Fitting a minibinder to glutaredoxin

The site on glutaredoxin posed a problem of mixed chemistry: aromatic rings and prolines lay among charged side chains and exposed backbone. Covering nonpolar surface is generally favorable, but a polar group stripped of water needs a new partner.

Target sequence: MDVMDRIRQQVEENPVVIFMKGTPQFPMCGFSSRAAEALKRCEREFAYVNVLADQEVFQNLPRFADWPTFPQVYIDGELVGGCDITLELFENGELKKMVDEAHTRRAS

Starting minibinder, 81 residues: QSHSKFPRIDRILFTLVKLLKEGAIPLPKGENFELFLEYMEKYKKSGDDDDLYEANYYAQLVFDDDFEELVNRTATRVARQ

Predicted structure:
């Protein structure tokens, strides 16, 4: 399966997904750690992809949403941002709202 | 849904080149930095997005955490305009 199709599948099948360096349990970069923590505090399940364990995703994710770095947070199929934007949305309450709405839309 | 408020990757990378020329960021050394500049020049001439994404790959290798901070700050600034 083509890497772009794999990325698209992750983004579309999960209400929330973070592409990050490491995992939420064992982050490998402070920016990834802070973004994952903000998602944890929204108190909803989220998917993750460790880009350090998947070289094709590491090299090609910037093509998918035209965003150059990690982490990348996707909610309801759309790029929300990297670390600083995600944290800002968390602090003003918008991230929680987006996460809740995405889970509501995906409940079948 | 549209992502109209986010800067495109080419704007981010050209902003990075501008900051380097202005001395706002320490000038890196090494082959990866030379390749970053080479692919930025190729992109300027070709308009081929493959050259742009190659430049981005080398930018990630060169700047690592510094690049991520620069990108986040640039995107936040543009989003608030």
């Amino acid at each position: 399966m083509d890497v772009m199709d794999r990325i698209r599948q992750q983004v579309e099948e999960n209400p929330v997904v973070i592409f990050m360096k490491g995992t939420p349990q064992f982050p490998m970069c402070g920016f990834s750690s802070r973004a994952a923590e903000a998602l944890k505090r929204c108190e909803r399940e989220f998917a993750y992809v460790n880009v350090l364990a998947d070289q094709e995703v590491f090299q090609n994710l910037p093509r998918f949403a035209d965003w150059p770095t990690f982490p990348q947070v996707y909610i309801d199929g759309e790029l929300v941002g990297g670390c600083d934007i995600t944290l800002e949305l968390f602090e003003n309450g918008e991230l929680k709202k987006m996460v809740d709405e995405a889970h509501t839309r995906r409940a079948s | 849904q549209s992502h109209s408020k986010f800067p495109r990757i080419d704007r981010i990378l050209f902003t990075l080149v501008k900051l380097l020329k202005e001395g706002a960021i320490p000038l890196p050394k090494g082959e990866n930095f030379e390749l970053f500049l080479e692919y930025m020049e190729k992109y300027k001439k070709s308009g081929d997005d493959d050259d742009l994404y190659e430049a981005n790959y080398y930018a990630q290798l060169v700047f690592d955490d510094d690049f991520e901070e620069l990108v986040n700050r640039t995107a936040t600034r543009v989003a608030r305009q």

All structures and changes in binding described here were computed, not measured. Each candidate was made from, and compared with, the best design so far, called the parent. Changes always refer to binder residues.

The first candidate carried N72Q in helix 4, where asparagine rested against target D84. Predicted binding was essentially unchanged, and the parent was kept. Glutamine met the same aspartate, so its extra methylene apparently added little.

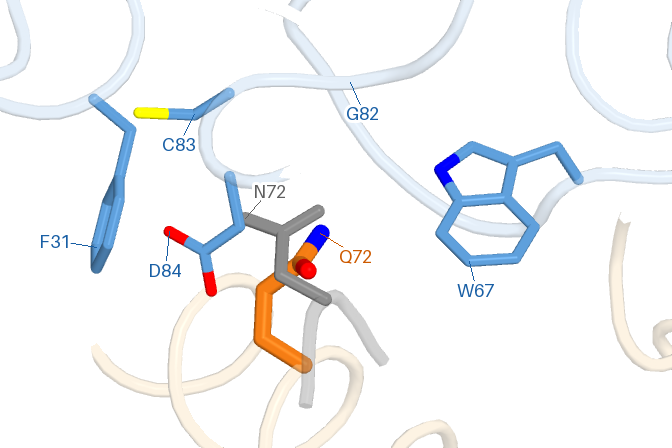
N72Q near target F31, W67 and D84, with the old side chain gray, the new one orange and target residues blue. Here and below, any dashes link polar atoms that lie close in one sampled model; a bond that most other predictions lack is treated as absent in the text.

In H3K+I9V+E68D, H3 had no steady partner, I9 touched target D66 and P68, and E68 lay against target F31, T69 and F70. Expected affinity stayed level, and the changes were not kept. V9 added contact with target W67 and a backbone hydrogen bond to D66. D68 left target F70 but formed a salt bridge with K21 and a hydrogen bond to T69, perhaps an even exchange.

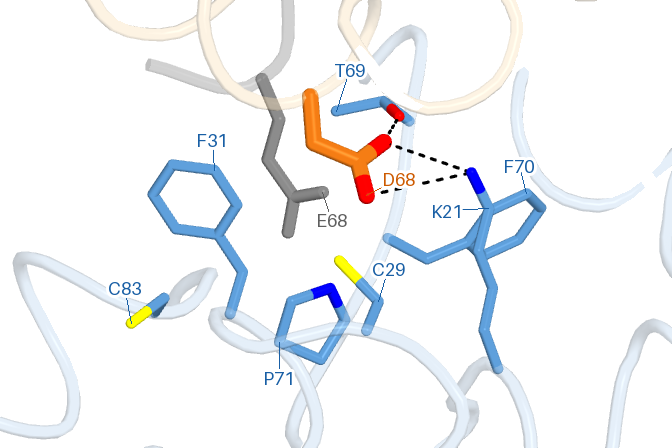
E68D beside target K21, F31, T69 and F70.

Y53R+N72M replaced a helix 3 tyrosine that touched target R63 and hydrogen-bonded to D66, along with the asparagine on target D84. The pair was predicted to impair binding and was dropped. No reliable pose emerged. Repulsion between the new arginine and target R63 was plausible, although neither change was isolated.

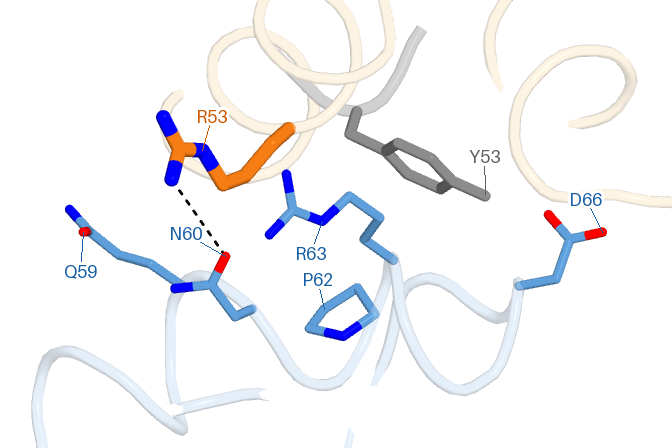
Y53R near target P62, R63 and D66.

F67E+R80Y altered helix 4, where F67 covered target P68 and T69 and R80 grazed target E88. Predicted affinity fell, so the parent stood. The complex could not be modelled with confidence, but putting a charge where a ring had covered proline may have been costly.

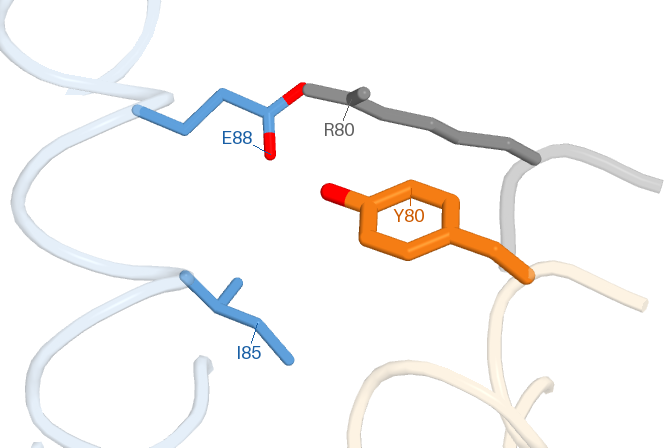
R80Y overlaid on the parent's pose, near target I85 and E88.

Next came Q1K+N56F+V71L. Q1 had no lasting contact, N56 lay against target P68 and hydrogen-bonded to its backbone, and V71 touched target W67, P68 and T69. The set was expected to reduce affinity and was discarded. Its pose was uncertain. Phenylalanine cannot make asparagine's side-chain hydrogen bond, which offered one possible explanation.

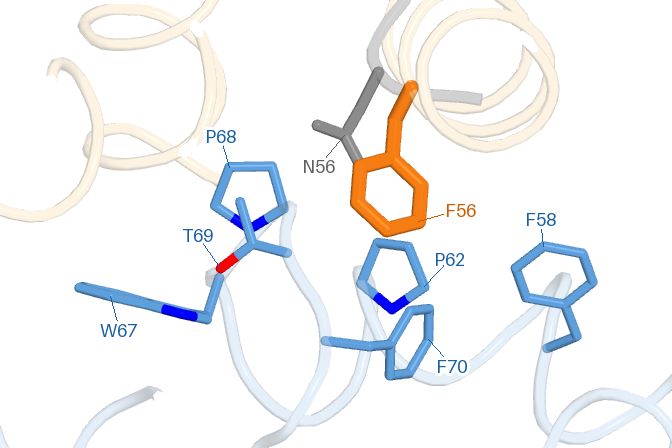
N56F among target F58, P62, P68 and F70.

Q60S+F67I changed a helix 3 glutamine that touched target F70 and hydrogen-bonded to the P68 backbone, plus the phenylalanine over target P68 and T69. Modelled binding weakened, and neither change was retained. No dependable structure resulted, though the smaller side chains may have covered this loop poorly.

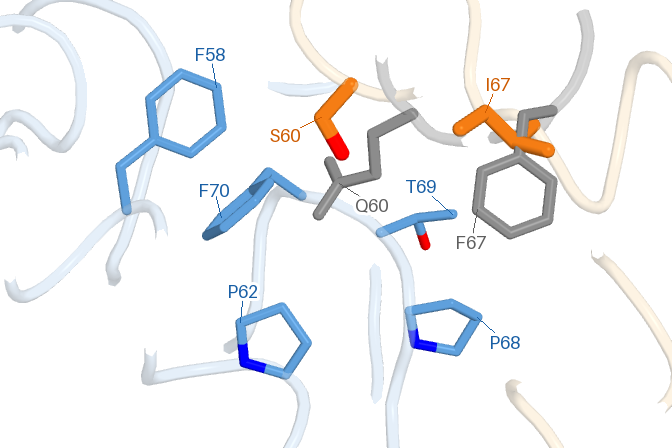
Q60S+F67I around target P68, T69 and F70.

I9V+D65Q shortened the helix 1 isoleucine on target D66 and P68 and neutralized an aspartate against target F31. Predicted binding held steady, leaving the parent in place. V9 again gained target W67 and a backbone hydrogen bond to D66, while Q65 had no stable contact. A smaller branched side chain seemed acceptable at position 9.

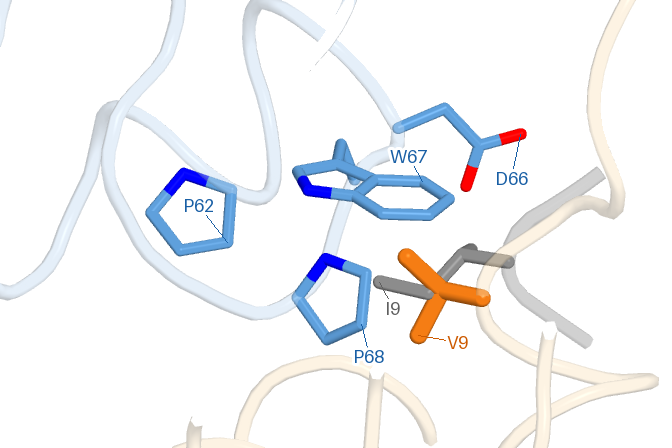
I9V beside target P62, D66, W67 and P68.

E68I replaced the helix 4 glutamate lying against target F31, T69 and F70. It was predicted to impair binding and was set aside. The binder could not be placed reliably. Since aspartate had been tolerated, the position probably suited an acid despite its aromatic neighbors, perhaps because target K21 was within reach.

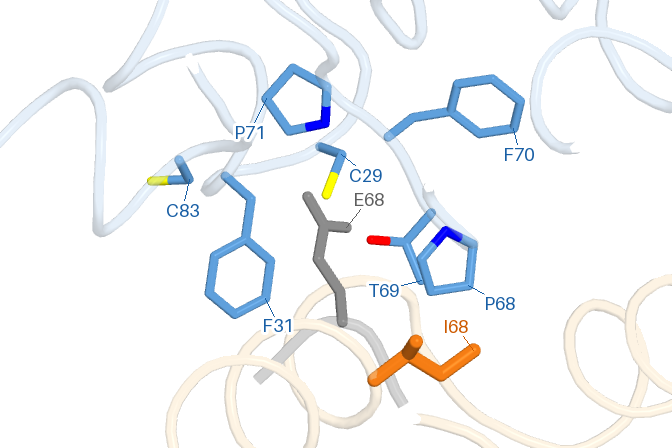
E68I overlaid on the parent's pose, near target F31, T69 and F70.

In I12T+V71F+N72Q, I12 touched target P68, V71 met target W67, P68 and T69, and N72 met target D84. The combination was expected to enhance affinity and became the parent. T12 and F71 kept those partners, and Q72 added target F31. Binder R8 gained a backbone hydrogen bond to target D66, while binder Y53 lost its bond to that residue. The larger ring may have covered the loop better, but credit belonged to the set.

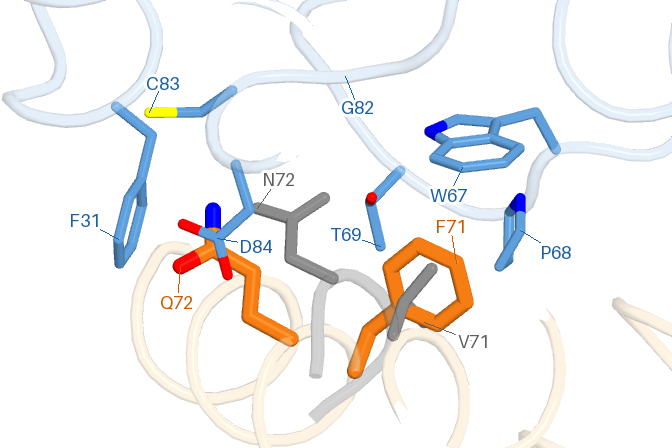
V71F+N72Q near target F31, W67, P68, T69 and D84.

F71D put aspartate in place of the ring on target W67, P68 and T69. Predicted affinity dropped sharply, and F71 stayed. There was no trustworthy pose, but a carboxylate against tryptophan and proline would probably lose water without gaining a compensating charge.

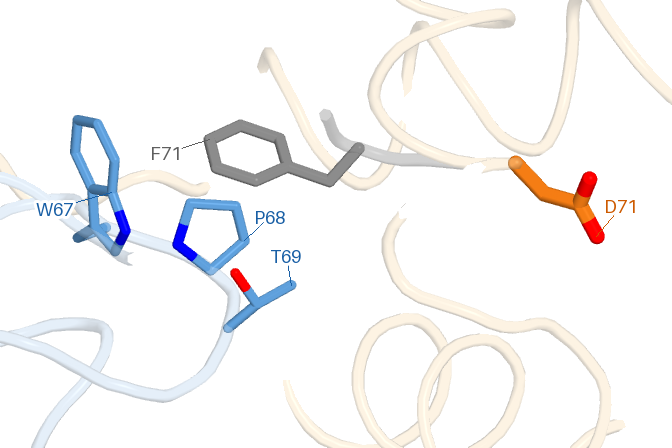
F71D overlaid on the parent's pose, beside target W67, P68 and T69.

Q60L replaced the glutamine that now touched target F58 and F70 while hydrogen-bonding to the P68 backbone. It was predicted to improve binding and was carried forward. Leucine gave up the hydrogen bond but kept both phenylalanines, suggesting that a nonpolar match to these rings was worth more than the bond.

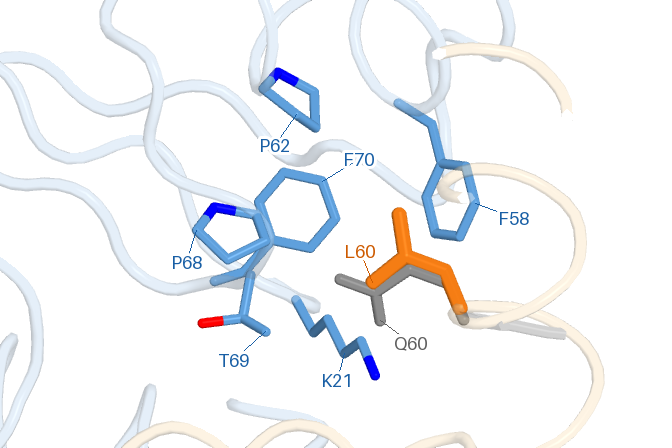
Q60L among target F58, P68 and F70.

F71N exchanged the ring on target W67, P68 and T69 for a small amide. Expected affinity was about the same, so phenylalanine remained. N71 lost target W67, kept P68 and hydrogen-bonded to T69, while binder A75 picked up the tryptophan. Because asparagine resembles aspartate in size, the earlier F71D penalty probably came from charge.

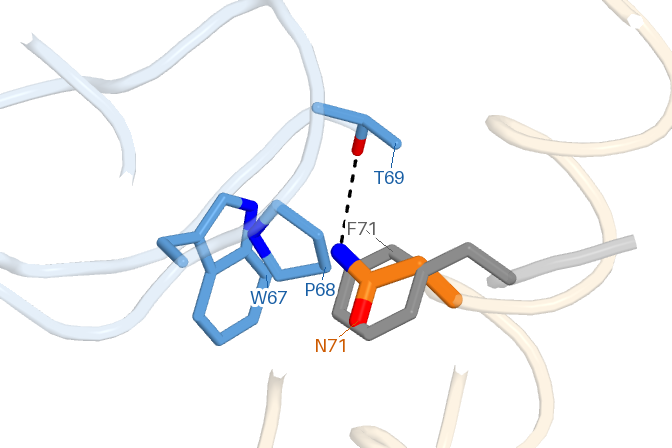
F71N beside target W67, P68 and T69.

D50E+Y53M changed two helix 3 residues at target R63, which D50 only brushed and Y53 leaned against. Modelled binding improved, making this the parent. E50 formed a salt bridge with the arginine, M53 preserved the packing, and binder I9 gained target W67. Glutamate's longer reach was a likely contributor, though it was not tested alone.

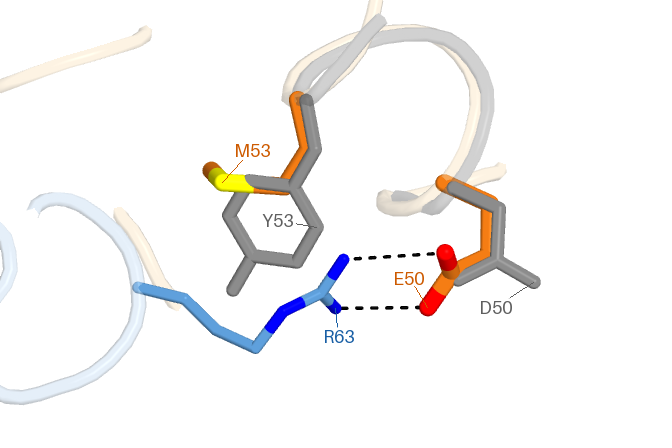
D50E+Y53M beside target R63.

I9S+N56V+D65R spanned three helices. I9 touched target P62, D66, W67 and P68, N56 hydrogen-bonded to the target P68 backbone, and D65 paired with target K21 and touched C29. The changes were expected to reduce affinity greatly and were rejected. No pose was convincing. Lost packing, a missing hydrogen bond and repulsion from the lysine could each have contributed.

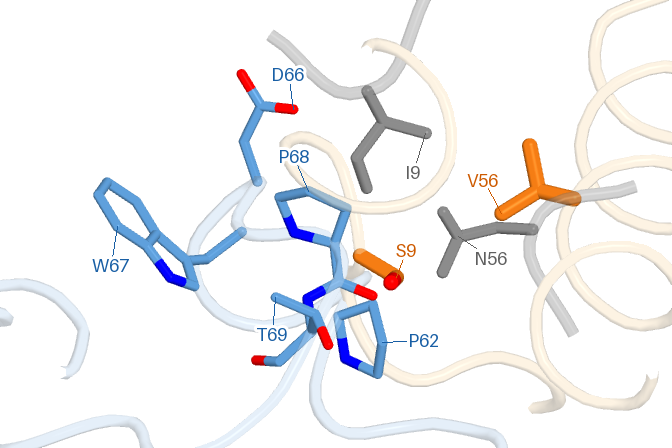
I9S+N56V overlaid on the parent's pose, near target P62, D66, W67 and P68.

I9Y enlarged the isoleucine lodged against target P62, D66, W67 and P68. It was predicted to impair binding severely, and isoleucine was kept. Tyrosine retained the backbone hydrogen bond to target D66 but lost W67. The binder shifted, and its D64 parted from target K21. The ring was probably too bulky for a space that accepted isoleucine or valine.

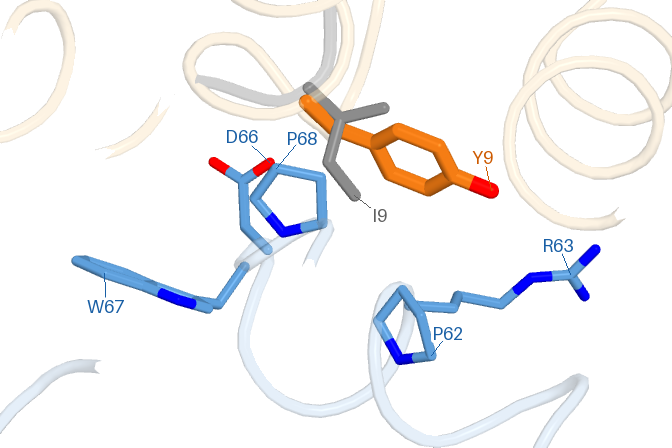
I9Y among target P62, D66, W67 and P68.

R8H changed a helix 1 arginine that lay along target D66, W67 and P68, with hydrogen bonds and a salt bridge to D66. Predicted binding improved greatly, and the candidate became the parent. Histidine kept the packing and hydrogen bonds without the salt bridge. The pose shifted: target K21 paired with binder E68 instead of D64 and D65, and binder Q72 reached target F31 and hydrogen-bonded to T69. A compact ring may have let the whole interface settle better.

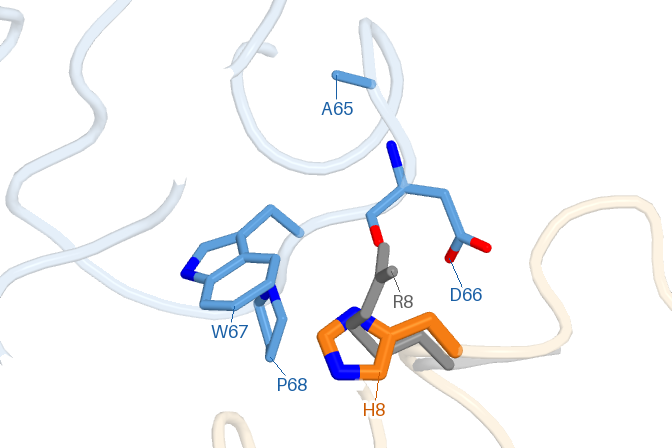
R8H beside target A65, D66, W67 and P68.

In E50K+E68V+E69D, E50 had paired with target R63, E68 had paired with target K21 and touched F31, and E69 had grazed that same ring. Expected affinity fell steeply, and the parent stood. K50 had no steady partner, while V68 and D69 both touched target F31. Binder R73 and T76 also lost their bonds to target D84. Nonpolar contact apparently could not repay the lost salt bridges, though the separate costs were unknown.

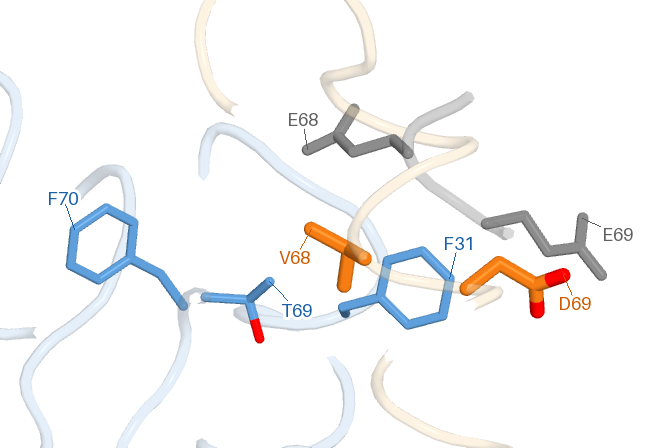
E68V+E69D near target F31, T69 and F70, with the parent overlaid on the candidate's pose.

H8F replaced the histidine that touched target D66, W67 and P68 and hydrogen-bonded to D66. Predicted binding was comparable, and histidine stayed. Phenylalanine kept the packing and the hydrogen bond made by its own backbone, so ring shape seemed to matter more than side-chain hydrogen bonding.

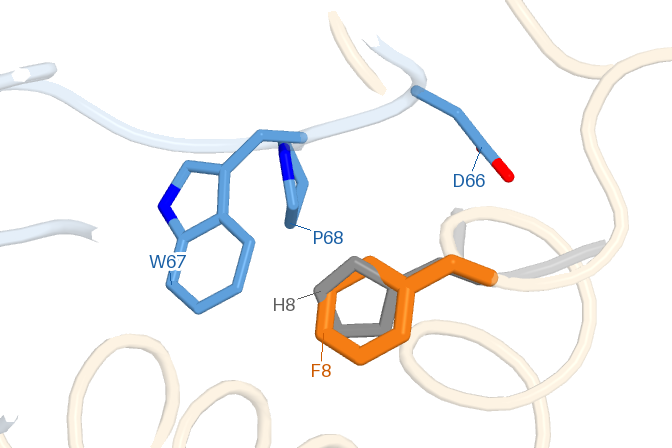
H8F beside target D66, W67 and P68.

H8A+I9N+N56M altered three residues converging on target P68: H8 and I9 also touched target D66 and W67, and N56 hydrogen-bonded to the proline's backbone. The set was predicted to impair binding greatly and was not adopted. No reliable complex was obtained. The changes probably weakened the hold on this loop, in shares that could not be separated.

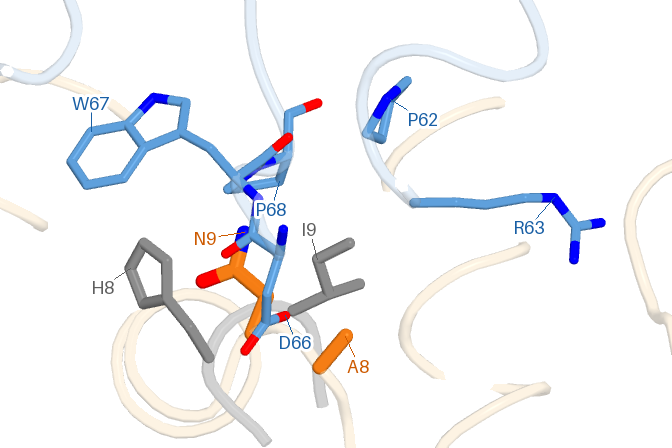
H8A+I9N overlaid on the parent's pose, near target P62, D66, W67 and P68.

The best design carried R8H+I12T+D50E+Y53M+Q60L+V71F+N72Q. Its interface was modelled with confidence, and it was predicted to bind far better than the start.

Final sequence: QSHSKFPHIDRTLFTLVKLLKEGAIPLPKGENFELFLEYMEKYKKSGDDEDLMEANYYALLVFDDDFEELFQRTATRVARQ

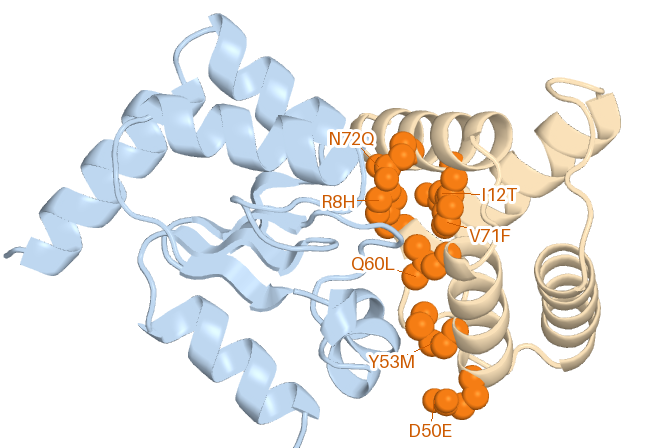
The whole final complex, with the target pale blue, the binder pale orange and side chains that differ from the start as orange spheres.

The predictions favored a binder that enclosed the target loop from D66 to F70, centered on P68. On the binder, this meant a ring at position 8, either histidine or phenylalanine, and a modest branched side chain at 9, either isoleucine or valine. Leucine at 60 suited target F58 and F70, and position 71 accepted neutral residues as different as phenylalanine and asparagine. Binder N56 supplied a hydrogen bond to the loop's backbone and seemed worth preserving, although it was only ever replaced alongside other changes.

Around that center, the predictions favored acids at binder positions 50 and 68, facing target R63 and K21. In the best design, binder M53 also lay against target R63, binder Y57 covered target F58 and Q59, and binder Q72, R73, T76 and R80 made polar contacts with target T69, D84 and E88. The clearest things to avoid were a bulky ring at 9, a negative charge at 71 and a branched hydrocarbon at 68. Combined changes also cautioned against small polar residues at 9, the loss of binder F67, and positive charges facing the target's lysine and arginine.